The target is a kinesin light chain from Rotaria, possibly a single domain of it: MGDYSKSLEFYEKSIKIKETSLPPNHPNLAISYGNIGQVYDNMGNYSKALSFLEKALAIQQKTLLPSHPHIKETMRRINNVKKV

The starting binder is an antibody Fv: VH: DVQLQESGPSLVKPSQTLSLTCSVTGDSIETGTGSWIRKFPGNRLEYMGYVDALDYTHYNPSLKSRISITRDTSKNQYYLDLNSVTTEDTATYYCANLKDGYWGQGTLVTVSA VL: DIVLTQSPATLSVTPGNSVSLSCRASQSVSKYLHWYQQKSHESPRLLIKAASTRASGIPSRFSGSGSGTDFTLSINSVETEDFGMYFCQQDKSDPITFGGGTKLEIK

Co-folded model of the target and the binder:
Amino acid sequence: MGDYSKSLEFYEKSIKIKETSLPPNHPNLAISYGNIGQVYDNMGNYSKALSFLEKALAIQQKTLLPSHPHIKETMRRINNVKKV
Amino acid sequence: DVQLQESGPSLVKPSQTLSLTCSVTGDSIETGTGSWIRKFPGNRLEYMGYVDALDYTHYNPSLKSRISITRDTSKNQYYLDLNSVTTEDTATYYCANLKDGYWGQGTLVTVSA
Amino acid sequence: DIVLTQSPATLSVTPGNSVSLSCRASQSVSKYLHWYQQKSHESPRLLIKAASTRASGIPSRFSGSGSGTDFTLSINSVETEDFGMYFCQQDKSDPITFGGGTKLEIK
Repeated sequence: MGDYSKSLEFYEKSIKIKETSLPPNHPNLAISYGNIGQVYDNMGNYSKALSFLEKALAIQQKTLLPSHPHIKETMRRINNVKKV
Repeated sequence: DVQLQESGPSLVKPSQTLSLTCSVTGDSIETGTGSWIRKFPGNRLEYMGYVDALDYTHYNPSLKSRISITRDTSKNQYYLDLNSVTTEDTATYYCANLKDGYWGQGTLVTVSA
Repeated sequence: DIVLTQSPATLSVTPGNSVSLSCRASQSVSKYLHWYQQKSHESPRLLIKAASTRASGIPSRFSGSGSGTDFTLSINSVETEDFGMYFCQQDKSDPITFGGGTKLEIK
């Protein structure tokens, strides 16, 4: 069984720091949402995984061009969660 | 109101580097994507490349060995460097935020001996 | 590179009539096709985003349709301020590419 609670604690702390130091919708914040979404996916919490991954995608679609590698990766992660 | 303004030389000699600055007012570039586009005589538009808020860059492959796009968020500016220019690089150069549809007024650069 | 072919190259129209401008992509761009207007001595102005969504402040006489490879910009009841160049642009694939343009001129 993975030690996902330590990873969640790390990413939640990182998100709080980024939310206070970055402008709204900065794509660096979307990286953090994508990572915490991946942790929830690994834990089998697919509802929370999708919630965070879609939050990441929303920021990325607002600020990045459609061909950007990070958008493609976030979409891949969303599709993987939905396969389950 | 967001405004983009290109600045730099209007005349560059062959083999030199063309360097342009895009100054942005009315909004921060910290979360934006800055693109460079040029319009040749005869109205053909060519996308050159971009730099985004992560400092990720993409360059048109036709220019990849010659082009560099950077930004400075403290000055709220984007930069274009195009190395080893020829007369075929004569064009009007635009900076743009293509995501939001904002374009600078453009600056004509002539490459001539 | 995805080639965007615009037709016709020039379109003459009397104000009050309606027109359609065509943009054809060499391979599918899904809905990632955008339309710009450029008048003499002005910067390009975004008209339609993502094939069919009017940009902020664009009059309702402008509309876009299509997906995949065939796209149309329609101008219902052309006004004198509408004359100028019209370009399509795709951002489905890098590099971003533009069409060759259609010049809309008074008949």

The site has two parts. One is the target's Pro23 to His26 loop and the following helix, which carries Pro27, Asn28 and Ile31. The other runs from a helix end (Gln61 to Thr63) through a loop (Leu64, Leu65, Pro66, Ser67, His68) into another helix at Pro69 and His70. The heavy chain (HC) spans both parts, while the light chain (LC) meets Pro66 and Ser67.

Binder residues are tagged HC or LC, and untagged residues are the target's. Numbering is sequential along each chain, not by an antibody scheme. Nothing here is measured: structures and outcomes alike are computed predictions.

## Trial 1: HC Lys99Thr and LC Tyr32Phe

As far as binding the target goes, HC Lys99Thr with LC Tyr32Phe is predicted to be about neutral. In CDR-H3, HC Lys99 hydrogen bonds to the Gln61 backbone and lies against Lys62. Threonine gives up both and touches Leu65, as LC Ile96 now does too. In CDR-L1, phenylalanine keeps the tyrosine's contact with Pro66. The new packing may offset the lost bond. The starting design remains the parent sequence, meaning the best so far, on which the next trial is built.

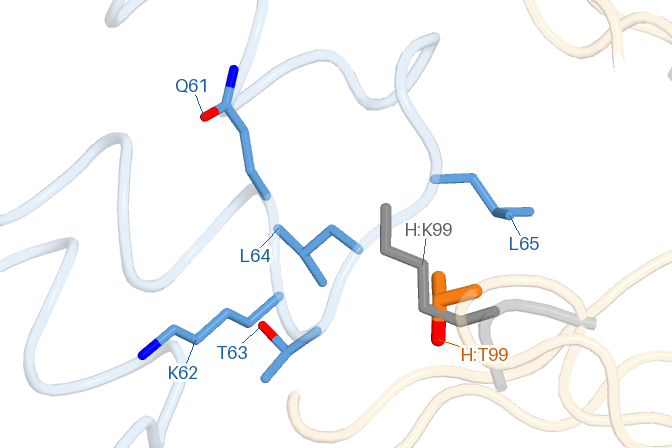
HC Lys99Thr beside Gln61 to Leu65, with the old side chain gray, the new one orange and target residues blue. In every panel, a dashed line is a polar contact in that particular model; the text follows the consensus of the predictions, so the two can differ.

## Trial 2: HC Glu30Ile

The computed verdict on HC Glu30Ile is a gain. This CDR-H1 position rests against Pro23 before and after. A nonpolar side chain may suit the proline ring, though no new contact explains the improvement. The mutation enters the parent sequence.

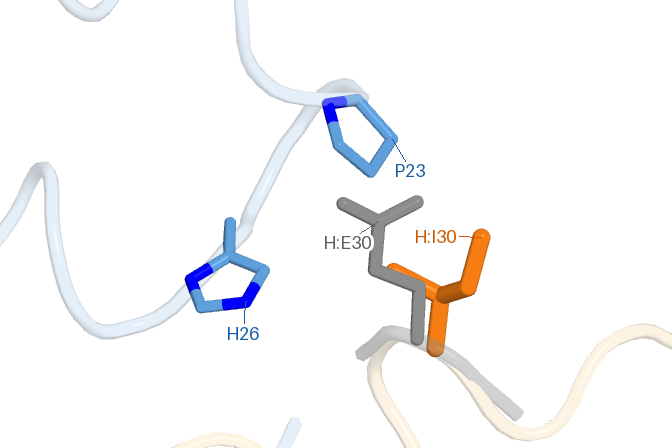
HC Glu30Ile with Pro23 and His26.

## Trial 3: HC Tyr50Lys

The binder with HC Tyr50Lys is expected to bind far less avidly than the parent sequence. HC Tyr50, in CDR-H2, packs against Leu65, and with lysine there the antibody cannot be placed reliably on the target. A flexible, charged side chain is probably a poor substitute for a ring beside leucine. The tyrosine stays.

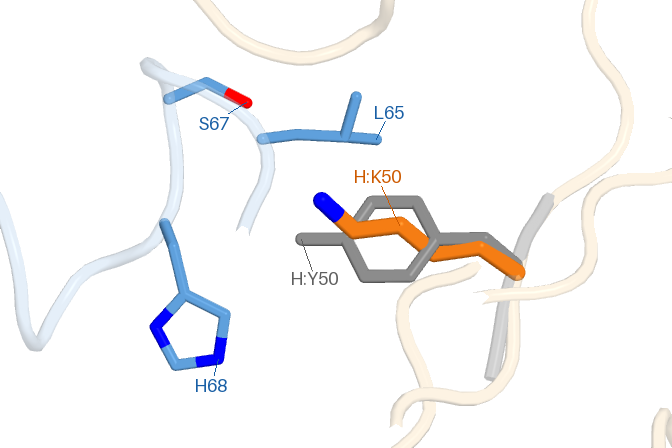
HC Tyr50Lys laid onto the earlier pose, with Leu65, Ser67 and His68.

## Trial 4: HC Leu54Ile and HC Lys99Ser

Against the target, the form with HC Leu54Ile and HC Lys99Ser is predicted to perform far worse than the parent sequence. HC Leu54, in CDR-H2, sits on Pro27 and Asn28, while HC Lys99 reaches Gln61 and Lys62. The variant has no convincing bound arrangement. Isoleucine branches closer to the backbone and may fit badly, and serine lacks lysine's reach, so either could be responsible. Both are dropped.

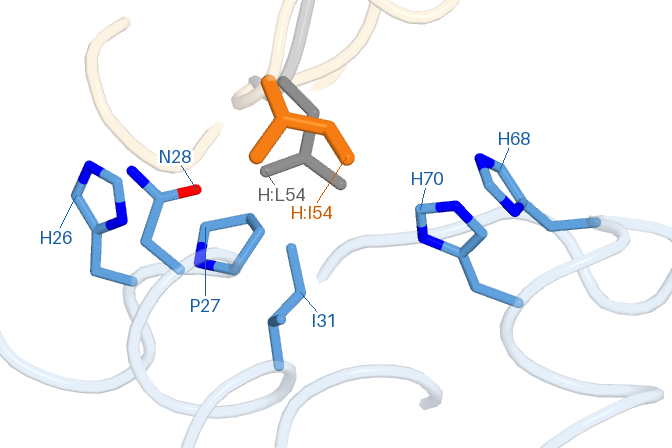
HC Leu54Ile with His26 to Asn28, Ile31, His68 and His70.

## Trial 5: LC Asp94Thr

For predicted binding, LC Asp94Thr is detrimental. The CDR-L3 aspartate hydrogen bonds to Ser67, whereas threonine only grazes it. HC Thr33 also loses its contact with Leu65, so the cost may come from both places. The parent sequence stands.

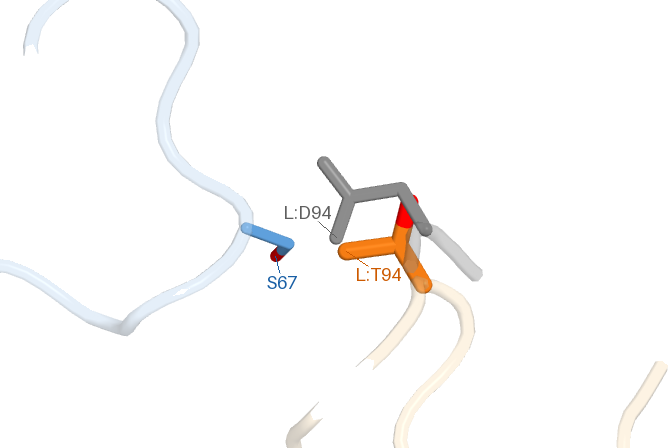
LC Asp94Thr beside Ser67.

## Trial 6: HC Leu54Lys and LC Tyr32Pro

For HC Leu54Lys with LC Tyr32Pro, the modelled verdict is a large loss. The leucine covers Pro27 and Asn28 and the tyrosine covers Pro66, but their replacements yield no dependable complex. Lysine brings charge to a packing position, and proline removes an aromatic ring while constraining CDR-L1. Their effects cannot be separated, and neither is kept.

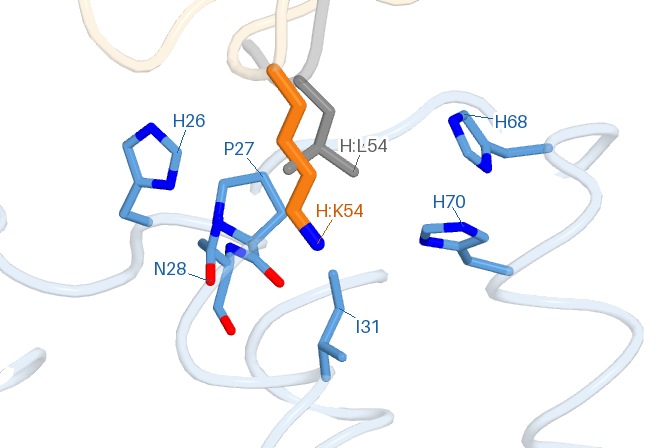
HC Leu54Lys overlaid on the earlier pose, near Pro27, Asn28, Ile31 and His70.

## Trial 7: HC Ile30Glu and LC Ser93Pro

With HC Ile30Glu and LC Ser93Pro, the binder is expected to bind more avidly than the parent sequence. The restored glutamate still touches Pro23, and the proline, like the serine before it, hardly reaches Ser67. The changes show up next door: LC Lys92 gains packing against Pro66, while LC Asp94 loses its side-chain hydrogen bond to Ser67.

This variant differs from the start only by LC Ser93Pro, so its advantage over the start belongs to the proline, which perhaps holds CDR-L3 in a useful shape. It becomes the parent sequence.

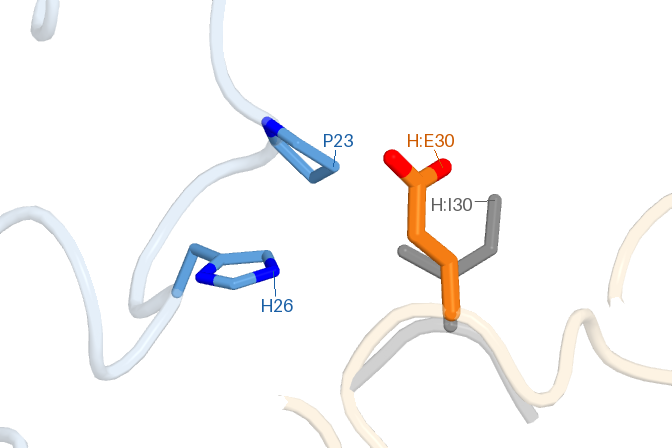
HC Ile30Glu with Pro23 and His26.

## Trial 8: HC Glu30Thr and LC Pro93Phe

The form with HC Glu30Thr and LC Pro93Phe performs far worse than the parent sequence in the prediction. Threonine keeps the Pro23 contact, and phenylalanine only skims Ser67. LC Asp94 regains its bond to Ser67, but LC Lys92 comes off Pro66. That reversal fits a shaping role for the proline, although the threonine may share the blame. Both mutations are discarded.

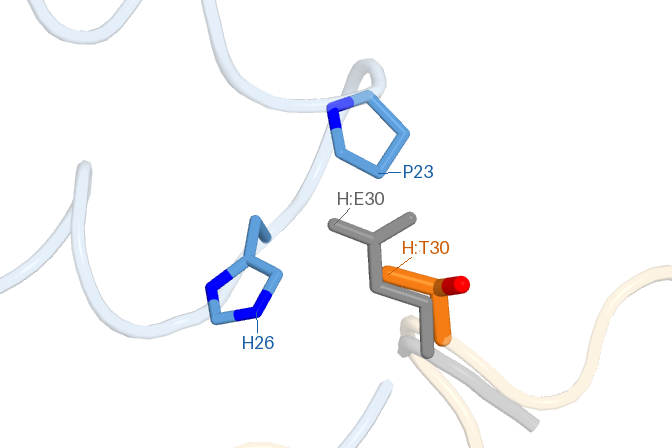
HC Glu30Thr with Pro23 and His26.

## Trial 9: HC Tyr56Trp and LC Asp91Tyr

As far as modelled binding goes, HC Tyr56Trp with LC Asp91Tyr is strongly detrimental. In the parent sequence, HC Tyr56 of CDR-H2 lies against His68 and Pro69, and LC Asp91 of CDR-L3 against Pro66. The variant cannot be positioned with confidence. Both replacements are larger, so either might crowd this stretch of the target. Neither carries forward.

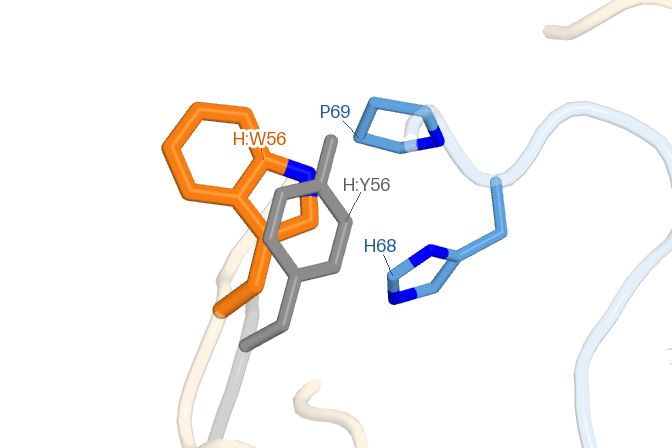
HC Tyr56Trp laid onto the earlier pose, with His68 and Pro69.

## Trial 10: LC Tyr32His

The predicted verdict on LC Tyr32His is a large loss. Tyrosine packs against Pro66, and histidine leaves no trustworthy binding mode. Proline often pairs well with an electron-rich aromatic face, which the smaller, more polar imidazole may fail to supply. The tyrosine is retained.

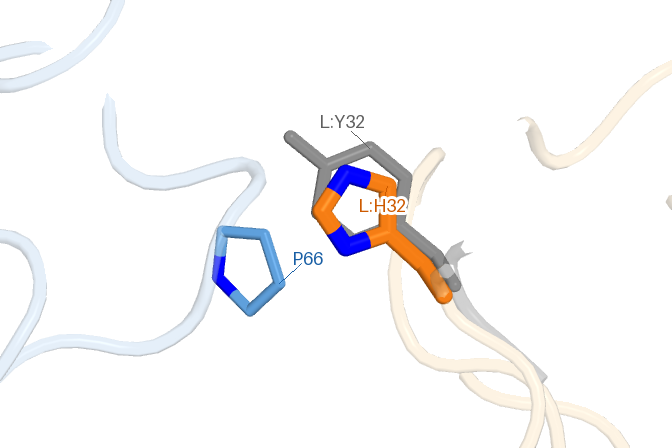
LC Tyr32His overlaid on the earlier pose, beside Pro66.

## Trial 11: LC Asp94Trp

The LC Asp94Trp binder is predicted to bind much less avidly than the parent sequence. At this stage the aspartate touches Ser67 and makes a backbone hydrogen bond with it. Tryptophan, for all its size, scarcely meets that serine. As with threonine, the replacement seems unable to reproduce aspartate's fit, and it is dropped.

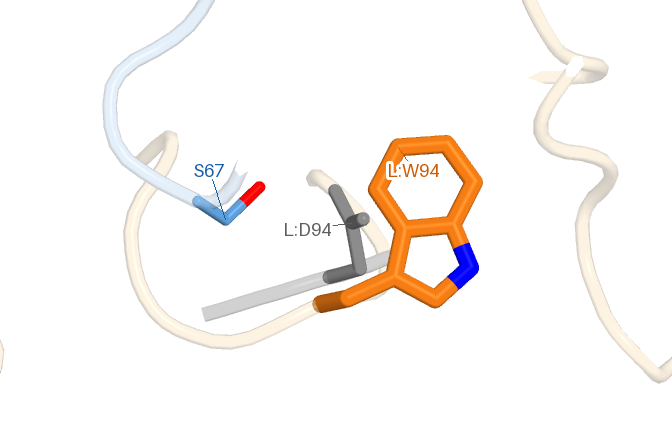
LC Asp94Trp beside Ser67.

## Trial 12: LC Tyr32Ser

Against the target, the LC Tyr32Ser form is computed to perform far worse than the parent sequence. No reliable complex emerges. Serine keeps a hydroxyl but has no ring to lay against Pro66, which suggests that the ring is the useful part of tyrosine. The parent sequence is unchanged.

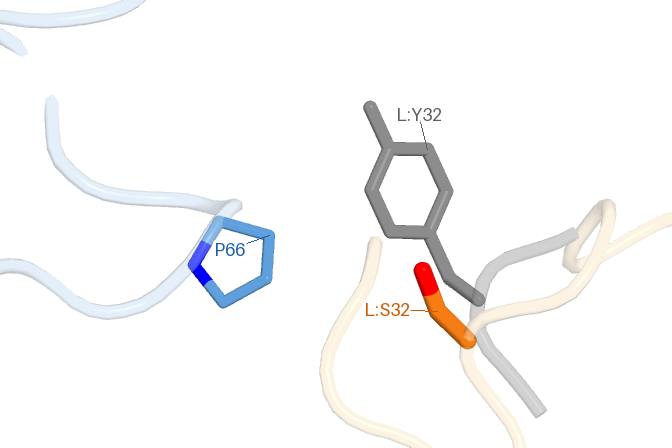
LC Tyr32Ser beside Pro66.

## Trial 13: HC Asp52Gly and LC Tyr32His

For predicted binding, HC Asp52Gly with LC Tyr32His is highly detrimental. HC Asp52, in CDR-H2, touches Leu64 and hydrogen bonds to His68, and glycine has no side chain to offer them. The variant's placement is uncertain, but histidine opposite Pro66 causes that by itself, so we learn little about the glycine. Neither is adopted.

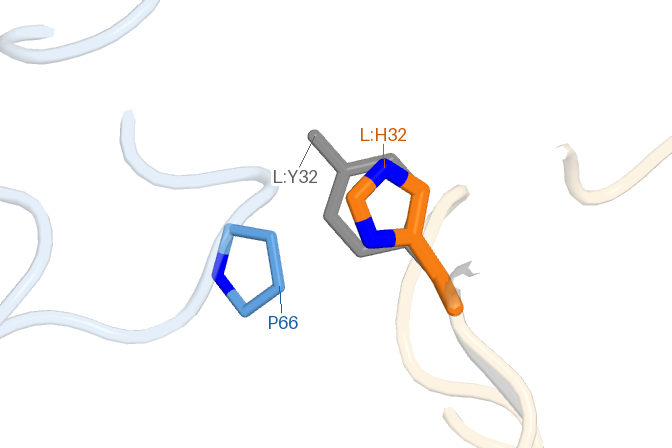
LC Tyr32His from this pair, laid onto the earlier pose beside Pro66.

## Trial 14: HC Thr31Val and HC Thr33Val

For HC Thr31Val with HC Thr33Val, the computed verdict is a gain. Each CDR-H1 mutation swaps a hydroxyl for a methyl while preserving shape. HC Val31 keeps the contacts with Pro23 and His26. HC Val33 packs against Leu65 but gives up threonine's hydrogen bond to the Thr63 backbone.

More nonpolar surface beside proline and leucine plausibly outweighs that bond, though neither valine is tested alone. Both join the parent sequence.

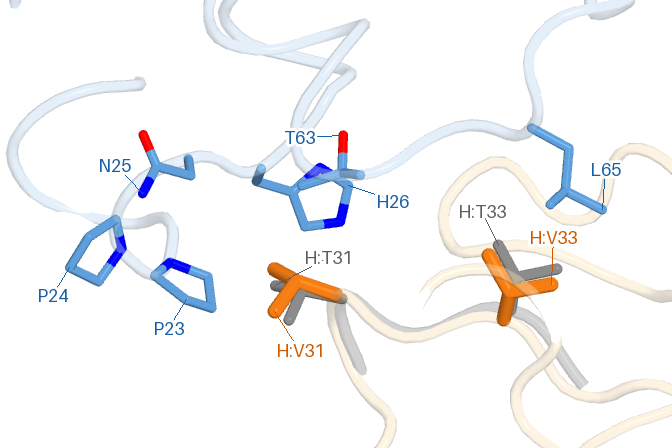
HC Thr31Val and HC Thr33Val with Pro23 to His26, Thr63 and Leu65.

## Trial 15: HC Asp52Asn and LC Asp94Arg

With HC Asp52Asn and LC Asp94Arg, the binder is expected to bind far less avidly than the parent sequence. Beforehand, HC Asp52 engages Leu64 and His68, while LC Asp94 by now only brushes Ser67. Afterwards there is no well-defined bound structure. Asparagine may be a weaker partner for His68, or arginine's length and opposite charge may disturb CDR-L3. Both aspartates stay.

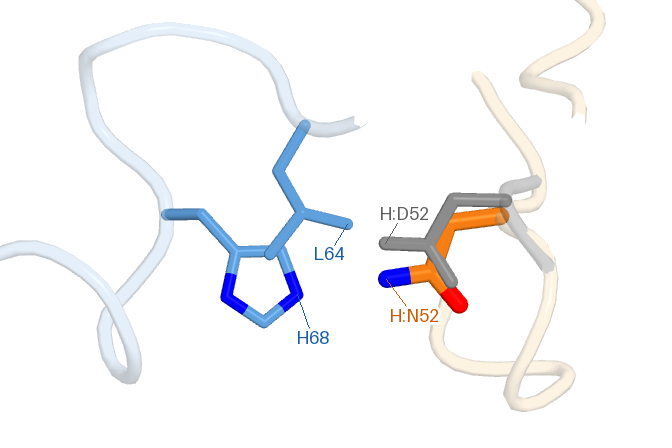
HC Asp52Asn overlaid on the earlier pose, with Leu64 and His68.

## Trial 16: LC Tyr32Leu

The LC Tyr32Leu form is predicted to perform far worse than the parent sequence. With leucine replacing the ring on Pro66, the antibody finds no convincing placement. Hydrophobicity alone appears insufficient here, and a broad, flat surface is the likelier requirement. The mutation is rejected.

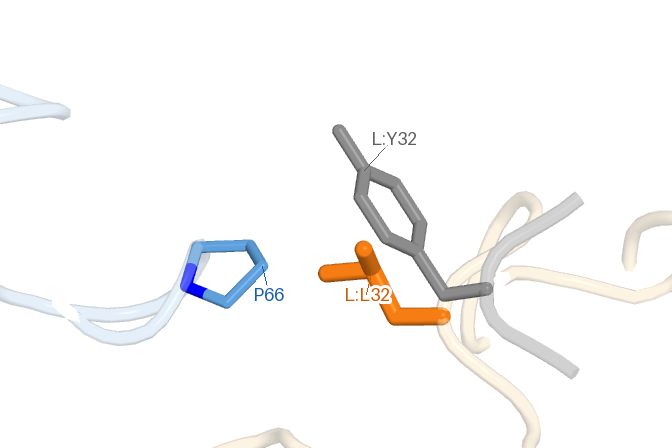
LC Tyr32Leu beside Pro66.

## Trial 17: HC Ala53Gln and HC Lys99Gln

As far as binding goes, HC Ala53Gln with HC Lys99Gln is predicted to be severely detrimental. HC Ala53, in CDR-H2, sits against Pro27. HC Lys99 now hydrogen bonds to the backbones of Gln61 and Leu64 and lies along Lys62 and Leu65. The variant gives no dependable geometry. Glutamine may be too large for the alanine's space, or a poor stand-in for lysine's charge near the helix end. Neither is kept.

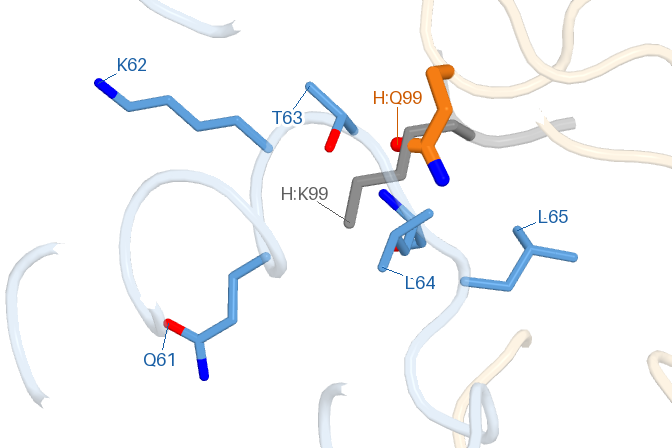
HC Lys99Gln with Gln61 to Leu65.

## What this target wants

The best design overall carries HC Thr31Val, HC Thr33Val and LC Ser93Pro. It has a confidently modelled interface and is predicted to bind far better than the start.

Its sequence is: VH: DVQLQESGPSLVKPSQTLSLTCSVTGDSIEVGVGSWIRKFPGNRLEYMGYVDALDYTHYNPSLKSRISITRDTSKNQYYLDLNSVTTEDTATYYCANLKDGYWGQGTLVTVSA VL: DIVLTQSPATLSVTPGNSVSLSCRASQSVSKYLHWYQQKSHESPRLLIKAASTRASGIPSRFSGSGSGTDFTLSINSVETEDFGMYFCQQDKPDPITFGGGTKLEIK

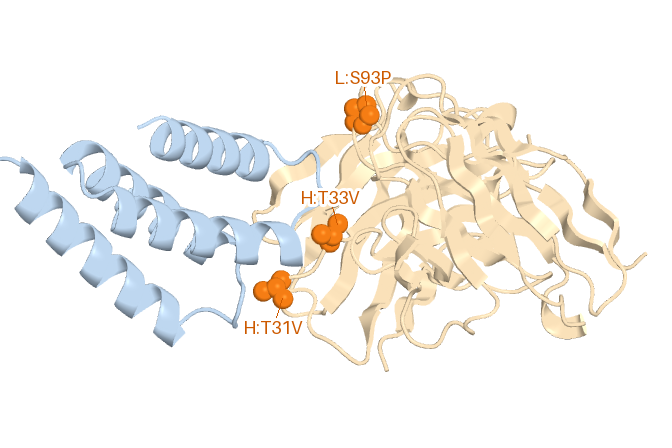
The whole final complex, with the target pale blue, the binder pale orange and side chains that differ from the start as orange spheres.

The predictions favor close packing around the target's prolines and Leu65. That means valines at HC 31 and HC 33 against Pro23 and Leu65, HC Tyr50 on Leu65, HC Ala53 and HC Leu54 on Pro27, and HC Tyr56 on His68 and Pro69. Pro66 is best served by a six-membered aromatic ring at LC 32 (tyrosine, or apparently phenylalanine), alongside LC Asp91 and LC Lys92. Proline at LC 93 seems to help indirectly.

The favored design also keeps HC Asp52 bonded to His68 and HC Lys99 bonded to the target backbone. Neither is mutated alone, and threonine at HC 99 is tolerated in one pairing. HC 30 accommodates either glutamate or isoleucine.

The predictions argue most clearly against lysine at HC 50, against histidine, serine or leucine at LC 32, and against threonine or tryptophan in place of LC Asp94. Replacing HC Asp52 or HC Leu54, or adding bulk at HC 53, HC 56 or LC 91, also looks risky, though that evidence comes only from paired mutations.